Scientist: One arginine on the target, a fungal cerato-platanin from the Fomitopsidaceae, meets two strands of our minibinder at once. Here are the sequences.

Target: MRVSVLSSLTALAMSTLVFAQITPPIYDEVSFSSKYTDTNASVDTLTCGDQLAAEGYATVGAIPGNIAGFANITSADSSLCGKCYVLEYAGAFLTVRVVDTAGDGFVVTKGAYETLTGNQTPIPPSVDARVLEGPTSC

Starting binder: VEEKDGFNIKFIIKKNKSITIGISIYEDKNYVYFVVYIQIKINGKPIYKSKKKYKYKKKKNKYKYYKKKIIIILKKIIKIIIKYILQ

Computed backbone of the complex, before any changes:
Amino acid sequence: MRVSVLSSLTALAMSTLVFAQITPPIYDEVSFSSKYTDTNASVDTLTCGDQLAAEGYATVGAIPGNIAGFANITSADSSLCGKCYVLEYAGAFLTVRVVDTAGDGFVVTKGAYETLTGNQTPIPPSVDARVLEGPTSC
Amino acid sequence: VEEKDGFNIKFIIKKNKSITIGISIYEDKNYVYFVVYIQIKINGKPIYKSKKKYKYKKKKNKYKYYKKKIIIILKKIIKIIIKYILQ
């Protein structure tokens, strides 16, 4: 029953600020794939490929940051293409740039997934990660 | 399978300042963890980021104990907001 403290902070913010909003936590599934390991692959293999090429990125390896597929990217002209999300799981953080579609949630590299999931043994095939921020400029 | 709880707070001040706060709460057998994410932006540009994990040993009077720890964390957050918004 931690909601009453949050409600008090909301009421105070409404009396002193232009706008304050408290929302419930947002989670989404994070899994991994080998799809993004070929750094020489053309960005044309990615759903956001045309936008990435227009930004000057020719290959998967040229794209800055930890790239990911994201289920909410449903077409090449999605406004989410190239945006970043901050993910958190069990106190570990991972920022991803979404560049491709996915079947569900976020699909990252195995290395990025290990950063997020830490020393879990065995490594789970997916986790529900907290989506702390996004879509946002990277 | 730990119980997950949490919340987000977003403040928008004079259209050009925003504060994003994410708090996640985890439990294991012996400990409660508060994971706190803070980002402050002015004109869309981040000027402050913080990612912190607070670990506390579980106590029998969970409600009173958690309330105290949440209040301490919120006081720290308020001090950060004052420092960066009022400068």
């Amino acid at each position: 029953m931690r909601v009453s403290v949050l409600s008090s902070l909301t009421a105070l913010a409404m009396s002193t600020l232009v706008f304050a909003q408290i929302t419930p936590p947002i989670y989404d599934e994070v899994s991994f794939s080998s799809k993004y390991t070929d750094t020489n692959a053309s960005v044309d293999t990615l759903t956001c490929g045309d936008q990435l090429a227009a930004e000057g990125y020719a290959t998967v390896g040229a794209i800055p940051g930890n790239i990911a597929g994201f289920a909410n990217i449903t077409s090449a002209d999605s406004s989410l293409c190239g945006k970043c999300y901050v993910l958190e799981y069990a106190g570990a953080f991972l920022t991803v740039r979404v560049v491709d579609t996915a079947g569900d949630g976020f699909v990252v590299t195995k290395g990025a997934y290990e950063t997020l999931t830490g020393n879990q043994t065995p490594i789970p095939p997916s986790v529900d990660a907290r989506v702390l921020e996004g879509p946002t400029s990277c | 399978v730990e119980e997950k709880d949490g919340f987000n707070i977003k403040f928008i001040i004079k259209k050009n300042k925003s504060i994003t706060i994410g708090i996640s709460i985890y439990e294991d057998k012996n400990y409660v963890y508060f994971v706190v994410y803070i980002q402050i932006k002015i004109n869309g540009k981040p000027i402050y980021k913080s990612k912190k994990k607070y670990k506390y040993k579980k106590k029998k009077n969970k409600y009173k104990y958690y309330k105290k720890k949440i209040i301490i964390i919120l006081k720290k957050i308020i001090k950060i907001i004052i420092k960066y918004i009022l400068q």

Colleague: That is the target's R130. The structures and binding effects we discuss are all inferred by computation, not observed.

Scientist: Take the binder's N to W at position 8 and K to S at position 41. N8 hydrogen-bonds to the target's T23 backbone and R130, while K41 bonds to its E133 and T136. Is this mutant a worse binder?

Colleague: Yes, far worse by prediction, with no reliable pose. Tryptophan may crowd a polar spot, and serine cannot form the salt bridge to E133, but either could be responsible.

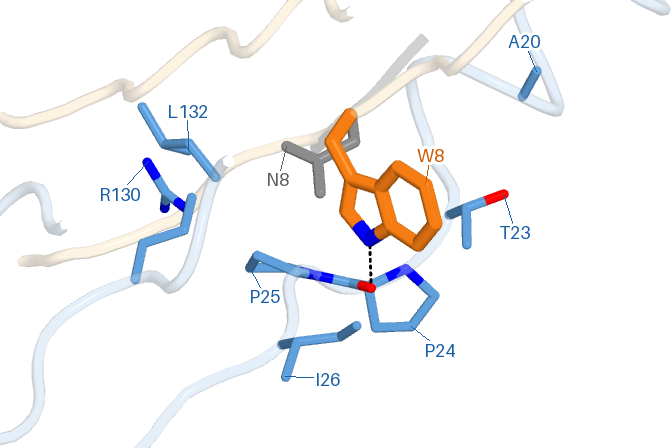
N to W at binder position 8 near target T23 and R130, with the old side chain gray, the new one orange and target residues blue. In every panel, a dashed line is a polar contact in that particular model; the description keeps to bonds found in a majority of the models.

Scientist: Next, K to N at position 10, I to L at 13 and I to F at 78. K10 pairs backbones with the target's Q21, I13 grazes its L17, and I78 has no lasting contact. Is affinity expected to increase?

Colleague: Yes, and this becomes the working design. N10 keeps the pairing, L13 rests against the target's T16 and L17, and F78 makes no steady contact. The binder's N8 also gains hydrogen bonds to target T23 and P24. A snugger first strand may help, though no single mutation can take credit.

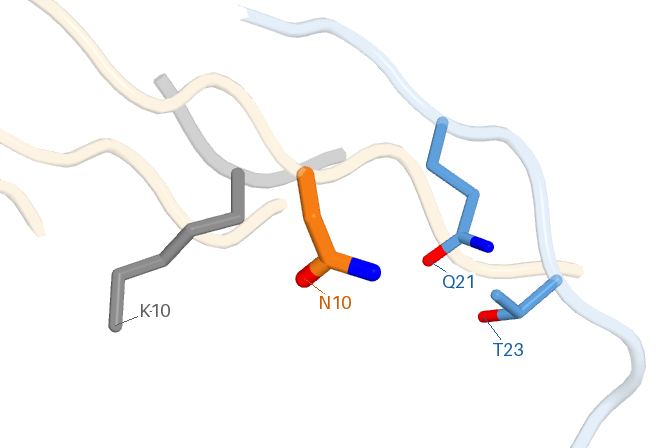
K to N at position 10, beside target Q21 and T23.

Scientist: How does binding compare after Y to F at position 37, K to R at 51 and F to M at 78? Y37 touches the target's V86, F93, L132 and E133, K51 its F93, and F78 nothing steadily.

Colleague: It is predicted to be weaker. R51 reaches the target's V86 and F93, and M78 its L9, but F37 keeps only L132. Losing the tyrosine hydroxyl may unseat the ring, although the other mutations cloud that reading.

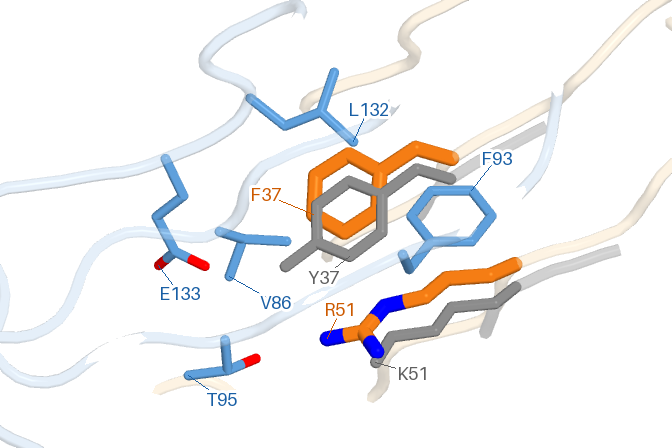
Y to F at position 37 and K to R at 51, near target V86, F93, L132 and E133.

Scientist: Does G to L at position 22 make a worse binder? The glycine only brushes the target's R130 and L132.

Colleague: Yes, in the prediction. Leucine meets L132, but the binder's F7, K14 and Y37 each lose a contact. The bulk probably nudges the chains out of alignment.

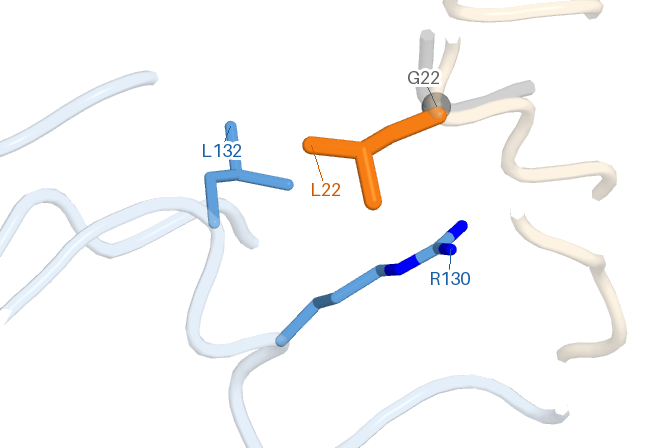
G to L at position 22, by target R130 and L132.

Scientist: Should I to Y at position 70, a helix residue with no stable target contact, raise affinity?

Colleague: No change is expected. Tyrosine finds no steady partner either, and a few first-strand contacts lapse without apparent cost.

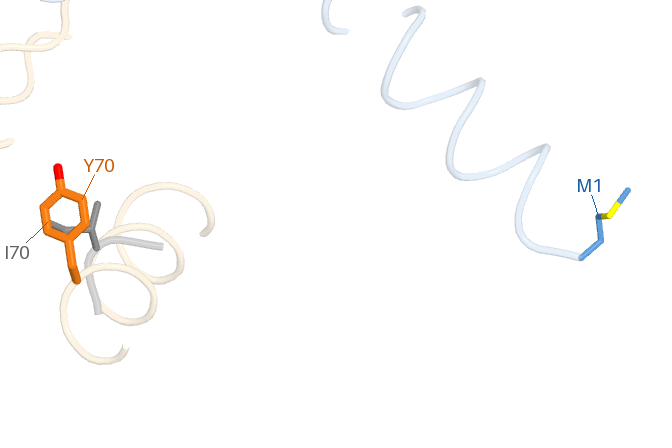
I to Y at position 70, with target M1.

Scientist: How do we fare with I to Q at position 23 and L to M at 86? The binder's I23 backbone bonds to the target's R130, and L86 skims its S15.

Colleague: Predicted binding is much poorer, and the pose is uncertain. Glutamine favors a strand less than isoleucine and might loosen the backbone holding R130, but methionine's part is unresolved.

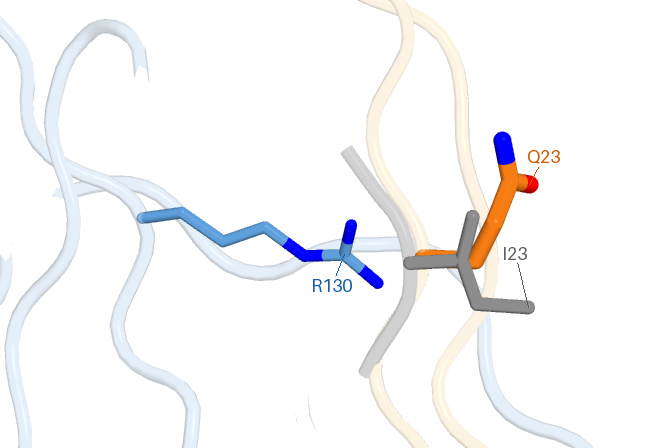
I to Q at position 23, beside target R130.

Scientist: Consider D to S at position 5, F to N at 7 and I to S at 9. F7 lies against the target's I22 and bonds to R130 through its backbone. D5 grazes target Y27, and I9 grazes Q21 and I22. Is binding worse?

Colleague: Yes, far worse as modelled, with no dependable pose. Removing two hydrophobic side chains plausibly weakens the strand and its cover over the target's I22.

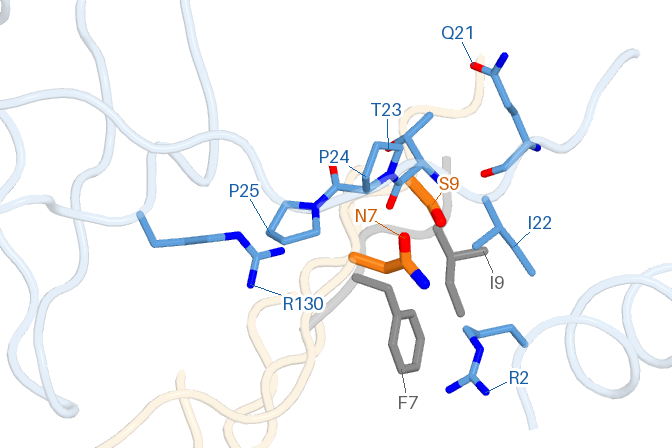
F to N at position 7 and I to S at 9, overlaid on the earlier pose near target I22 and R130.

Scientist: Is a gain expected from K to E at position 67, where lysine holds no lasting contact?

Colleague: No, predicted affinity stays about level. Glutamate only brushes the target's R2, probably too loosely for the opposite charges to matter.

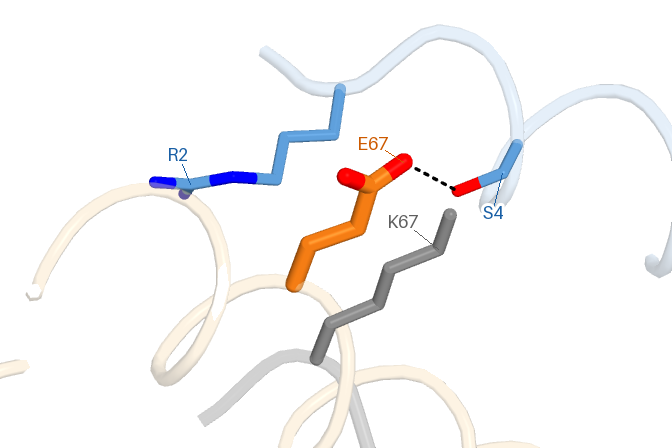
K to E at position 67, near target R2 and S4.

Scientist: How does binding compare after Y to I at position 26 and P to T at 46? Y26 packs against and hydrogen-bonds to the target's E88 and A90, while P46 has no steady partner.

Colleague: It is computed to be far weaker, without a trustworthy pose. Isoleucine lacks both ring and hydroxyl, which makes it the likelier cause, though losing proline could alter the fold.

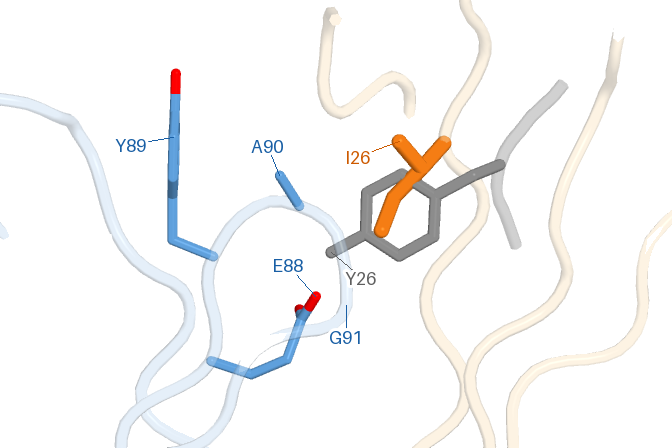
Y to I at position 26, by target E88 and A90.

Scientist: K14 pairs backbones with the target's T16 and leans on T16 and V18. Does K to S at position 14 weaken binding?

Colleague: Yes, by prediction. Serine keeps no steady contact, suggesting that lysine's long hydrocarbon stem helps hold this end of the strand down.

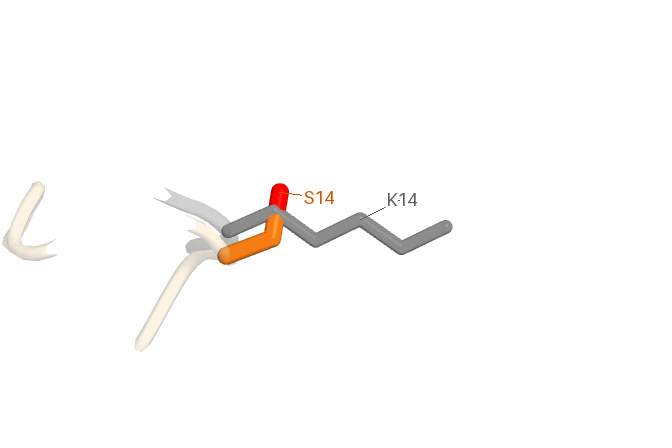
K to S at position 14, with the old binder overlaid on the new pose and no target residue close enough to draw.

Scientist: G6 sits lightly against the target's P25 and R130. Would G to I at position 6 increase affinity?

Colleague: No, a large decrease is expected, and no convincing pose emerges. A bulky, branched side chain probably cannot fit there.

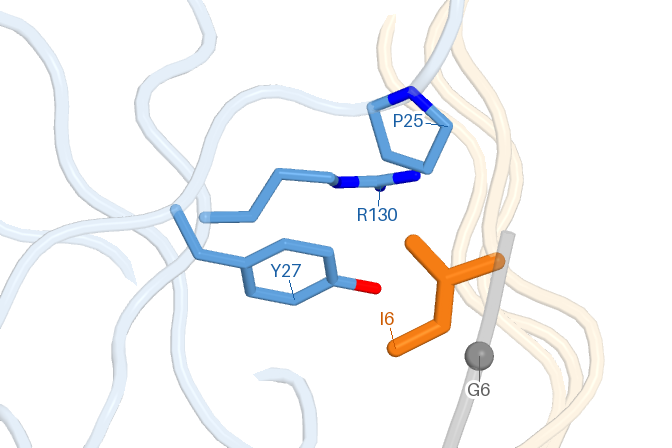
G to I at position 6, near target P25, Y27 and R130.

Scientist: Then I to V at position 23 and Q to L at 39, which respectively bond through the backbone to the target's R130 and rest on its E133. How does this mutant compare?

Colleague: It is predicted to bind better and becomes the working design. Both contacts persist, and the binder's K49 replaces K41 in the salt bridge to E133. That K49 bridge also appears in weaker mutants, so the contacts leave the gain unexplained.

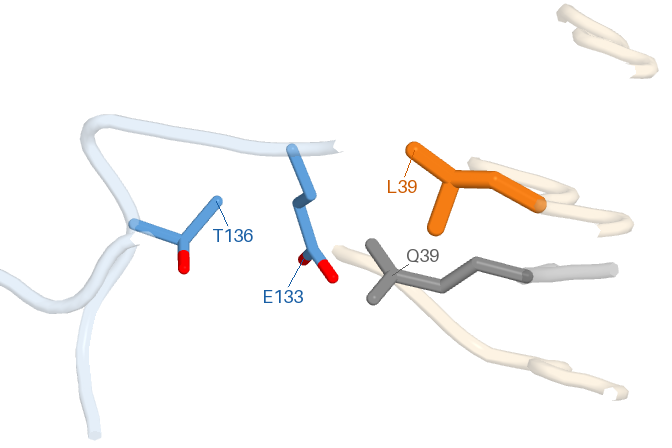
Q to L at position 39, beside target E133 and T136.

Scientist: Is the binder worse with K to P at position 51, where lysine lies against the target's F93?

Colleague: No, it is modelled as better, so we keep it. Proline still meets F93, and the binder's L86 gains the target's L12. A compact nonpolar ring may suit that aromatic surface, although proline often disrupts strands.

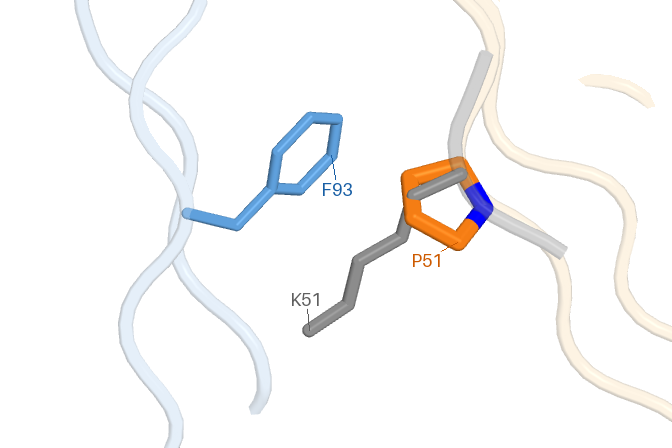
K to P at position 51, against target F93.

Scientist: Should V to L at position 36, which just grazes the target's F93, improve affinity?

Colleague: No change is expected. Leucine's touch is equally faint, so the extra carbon seems to add little.

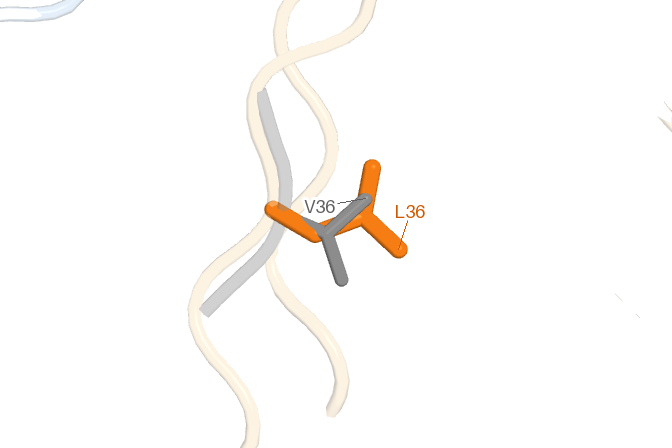
V to L at position 36, with no target residue close enough to draw.

Scientist: How does G to A at position 6 compare, given glycine's light contact with the target's P25 and R130?

Colleague: Predicted binding improves, and the working design takes it on. Alanine packs against both residues. Apparently the gap fits a methyl group but not an isoleucine.

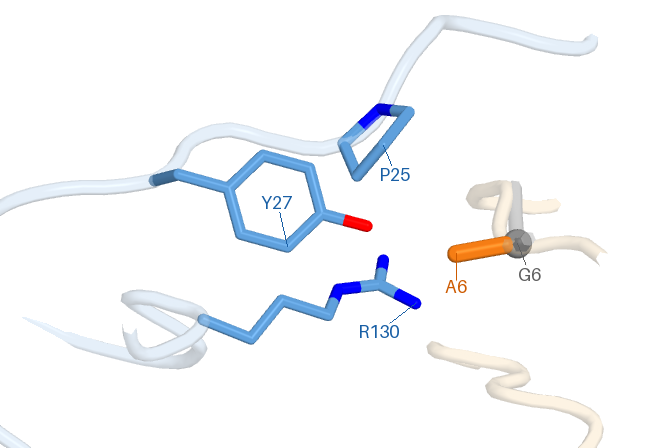
G to A at position 6, near target P25, Y27 and R130.

Scientist: Is binding worse with Y to F at position 37 and K to P at 83? Y37 covers the target's V86, F93 and L132 and hydrogen-bonds to E133. K83 has no steady contact.

Colleague: Yes, much worse by prediction. F37 retains F93 and L132 but loses V86 and the hydrogen bond. P83 stays out of contact but may kink the binder's helix, so the hydroxyl's share is unclear.

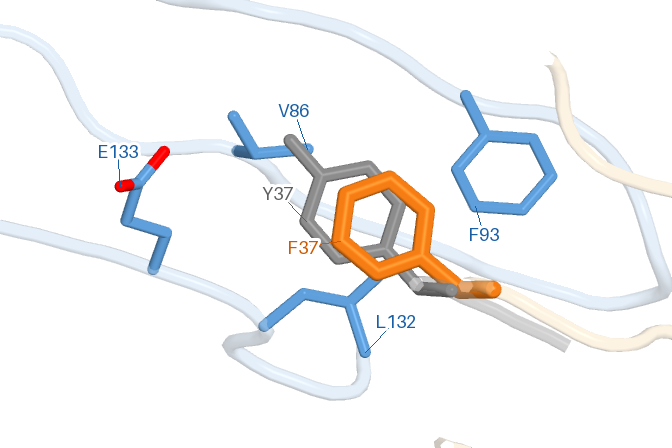
Y to F at position 37, among target V86, F93, L132 and E133.

Scientist: Take I to Y at position 12, L to R at 39 and P to W at 51. I12 pairs backbones with the target's V18 and F19, L39 touches its E133, and P51 its F93. Is an increase expected?

Colleague: No, a large decrease. Those contacts survive, and R39 adds a bond to the target's L132 backbone, but the binder's F7 and Y37 lose target I22 and V86, respectively. Three larger side chains may strain the fit.

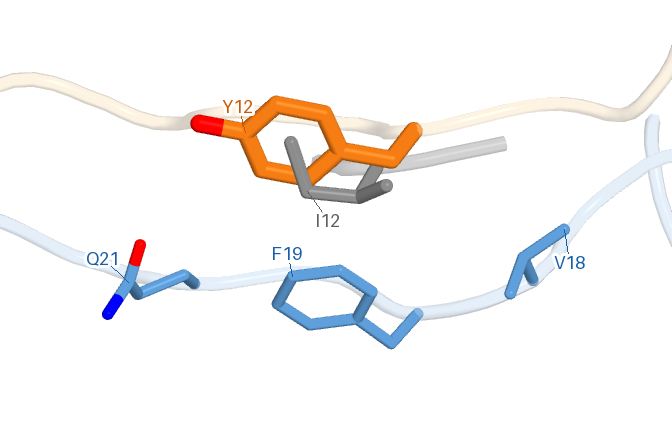
I to Y at position 12, beside target V18, F19 and Q21.

Scientist: Which design is best overall, and what does this target want?

Colleague: The working design with A6, N10, L13, V23, L39, P51 and F78, predicted to bind far better than the start: VEEKDAFNINFILKKNKSITIGVSIYEDKNYVYFVVYILIKINGKPIYKSPKKYKYKKKKNKYKYYKKKIIIILKKIFKIIIKYILQ

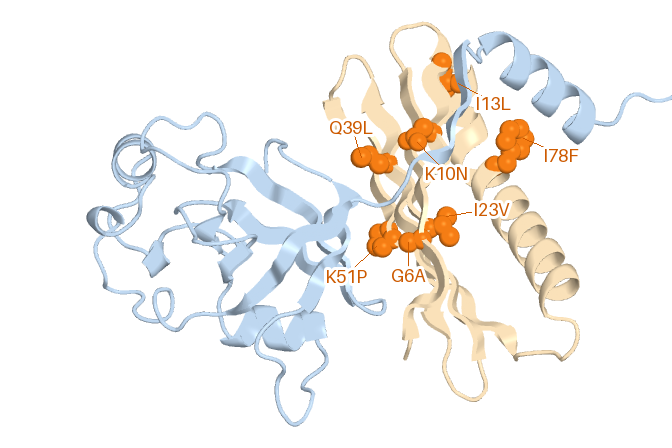
The final complex, with the target pale blue, the binder pale orange and side chains changed from the start as orange spheres.

Colleague: The predictions favor a binder strand paired along the target's T16 to T23, with hydrophobic F7 and L13, hydrogen-bonding N8 and a long side chain at 14. The target's R130 is held by the binder's N8 and S24 and the backbones of F7 and V23. They also favor tyrosines at binder positions 26 and 37, bonding to target E88 and E133, and proline at 51 against target F93, though the tyrosines are only ever changed alongside other residues.

Keep binder positions 6 and 22 small, with alanine and glycine respectively. Avoid shortening K14, and be wary of stripping hydrophobic residues from the first strand or putting proline in the helix.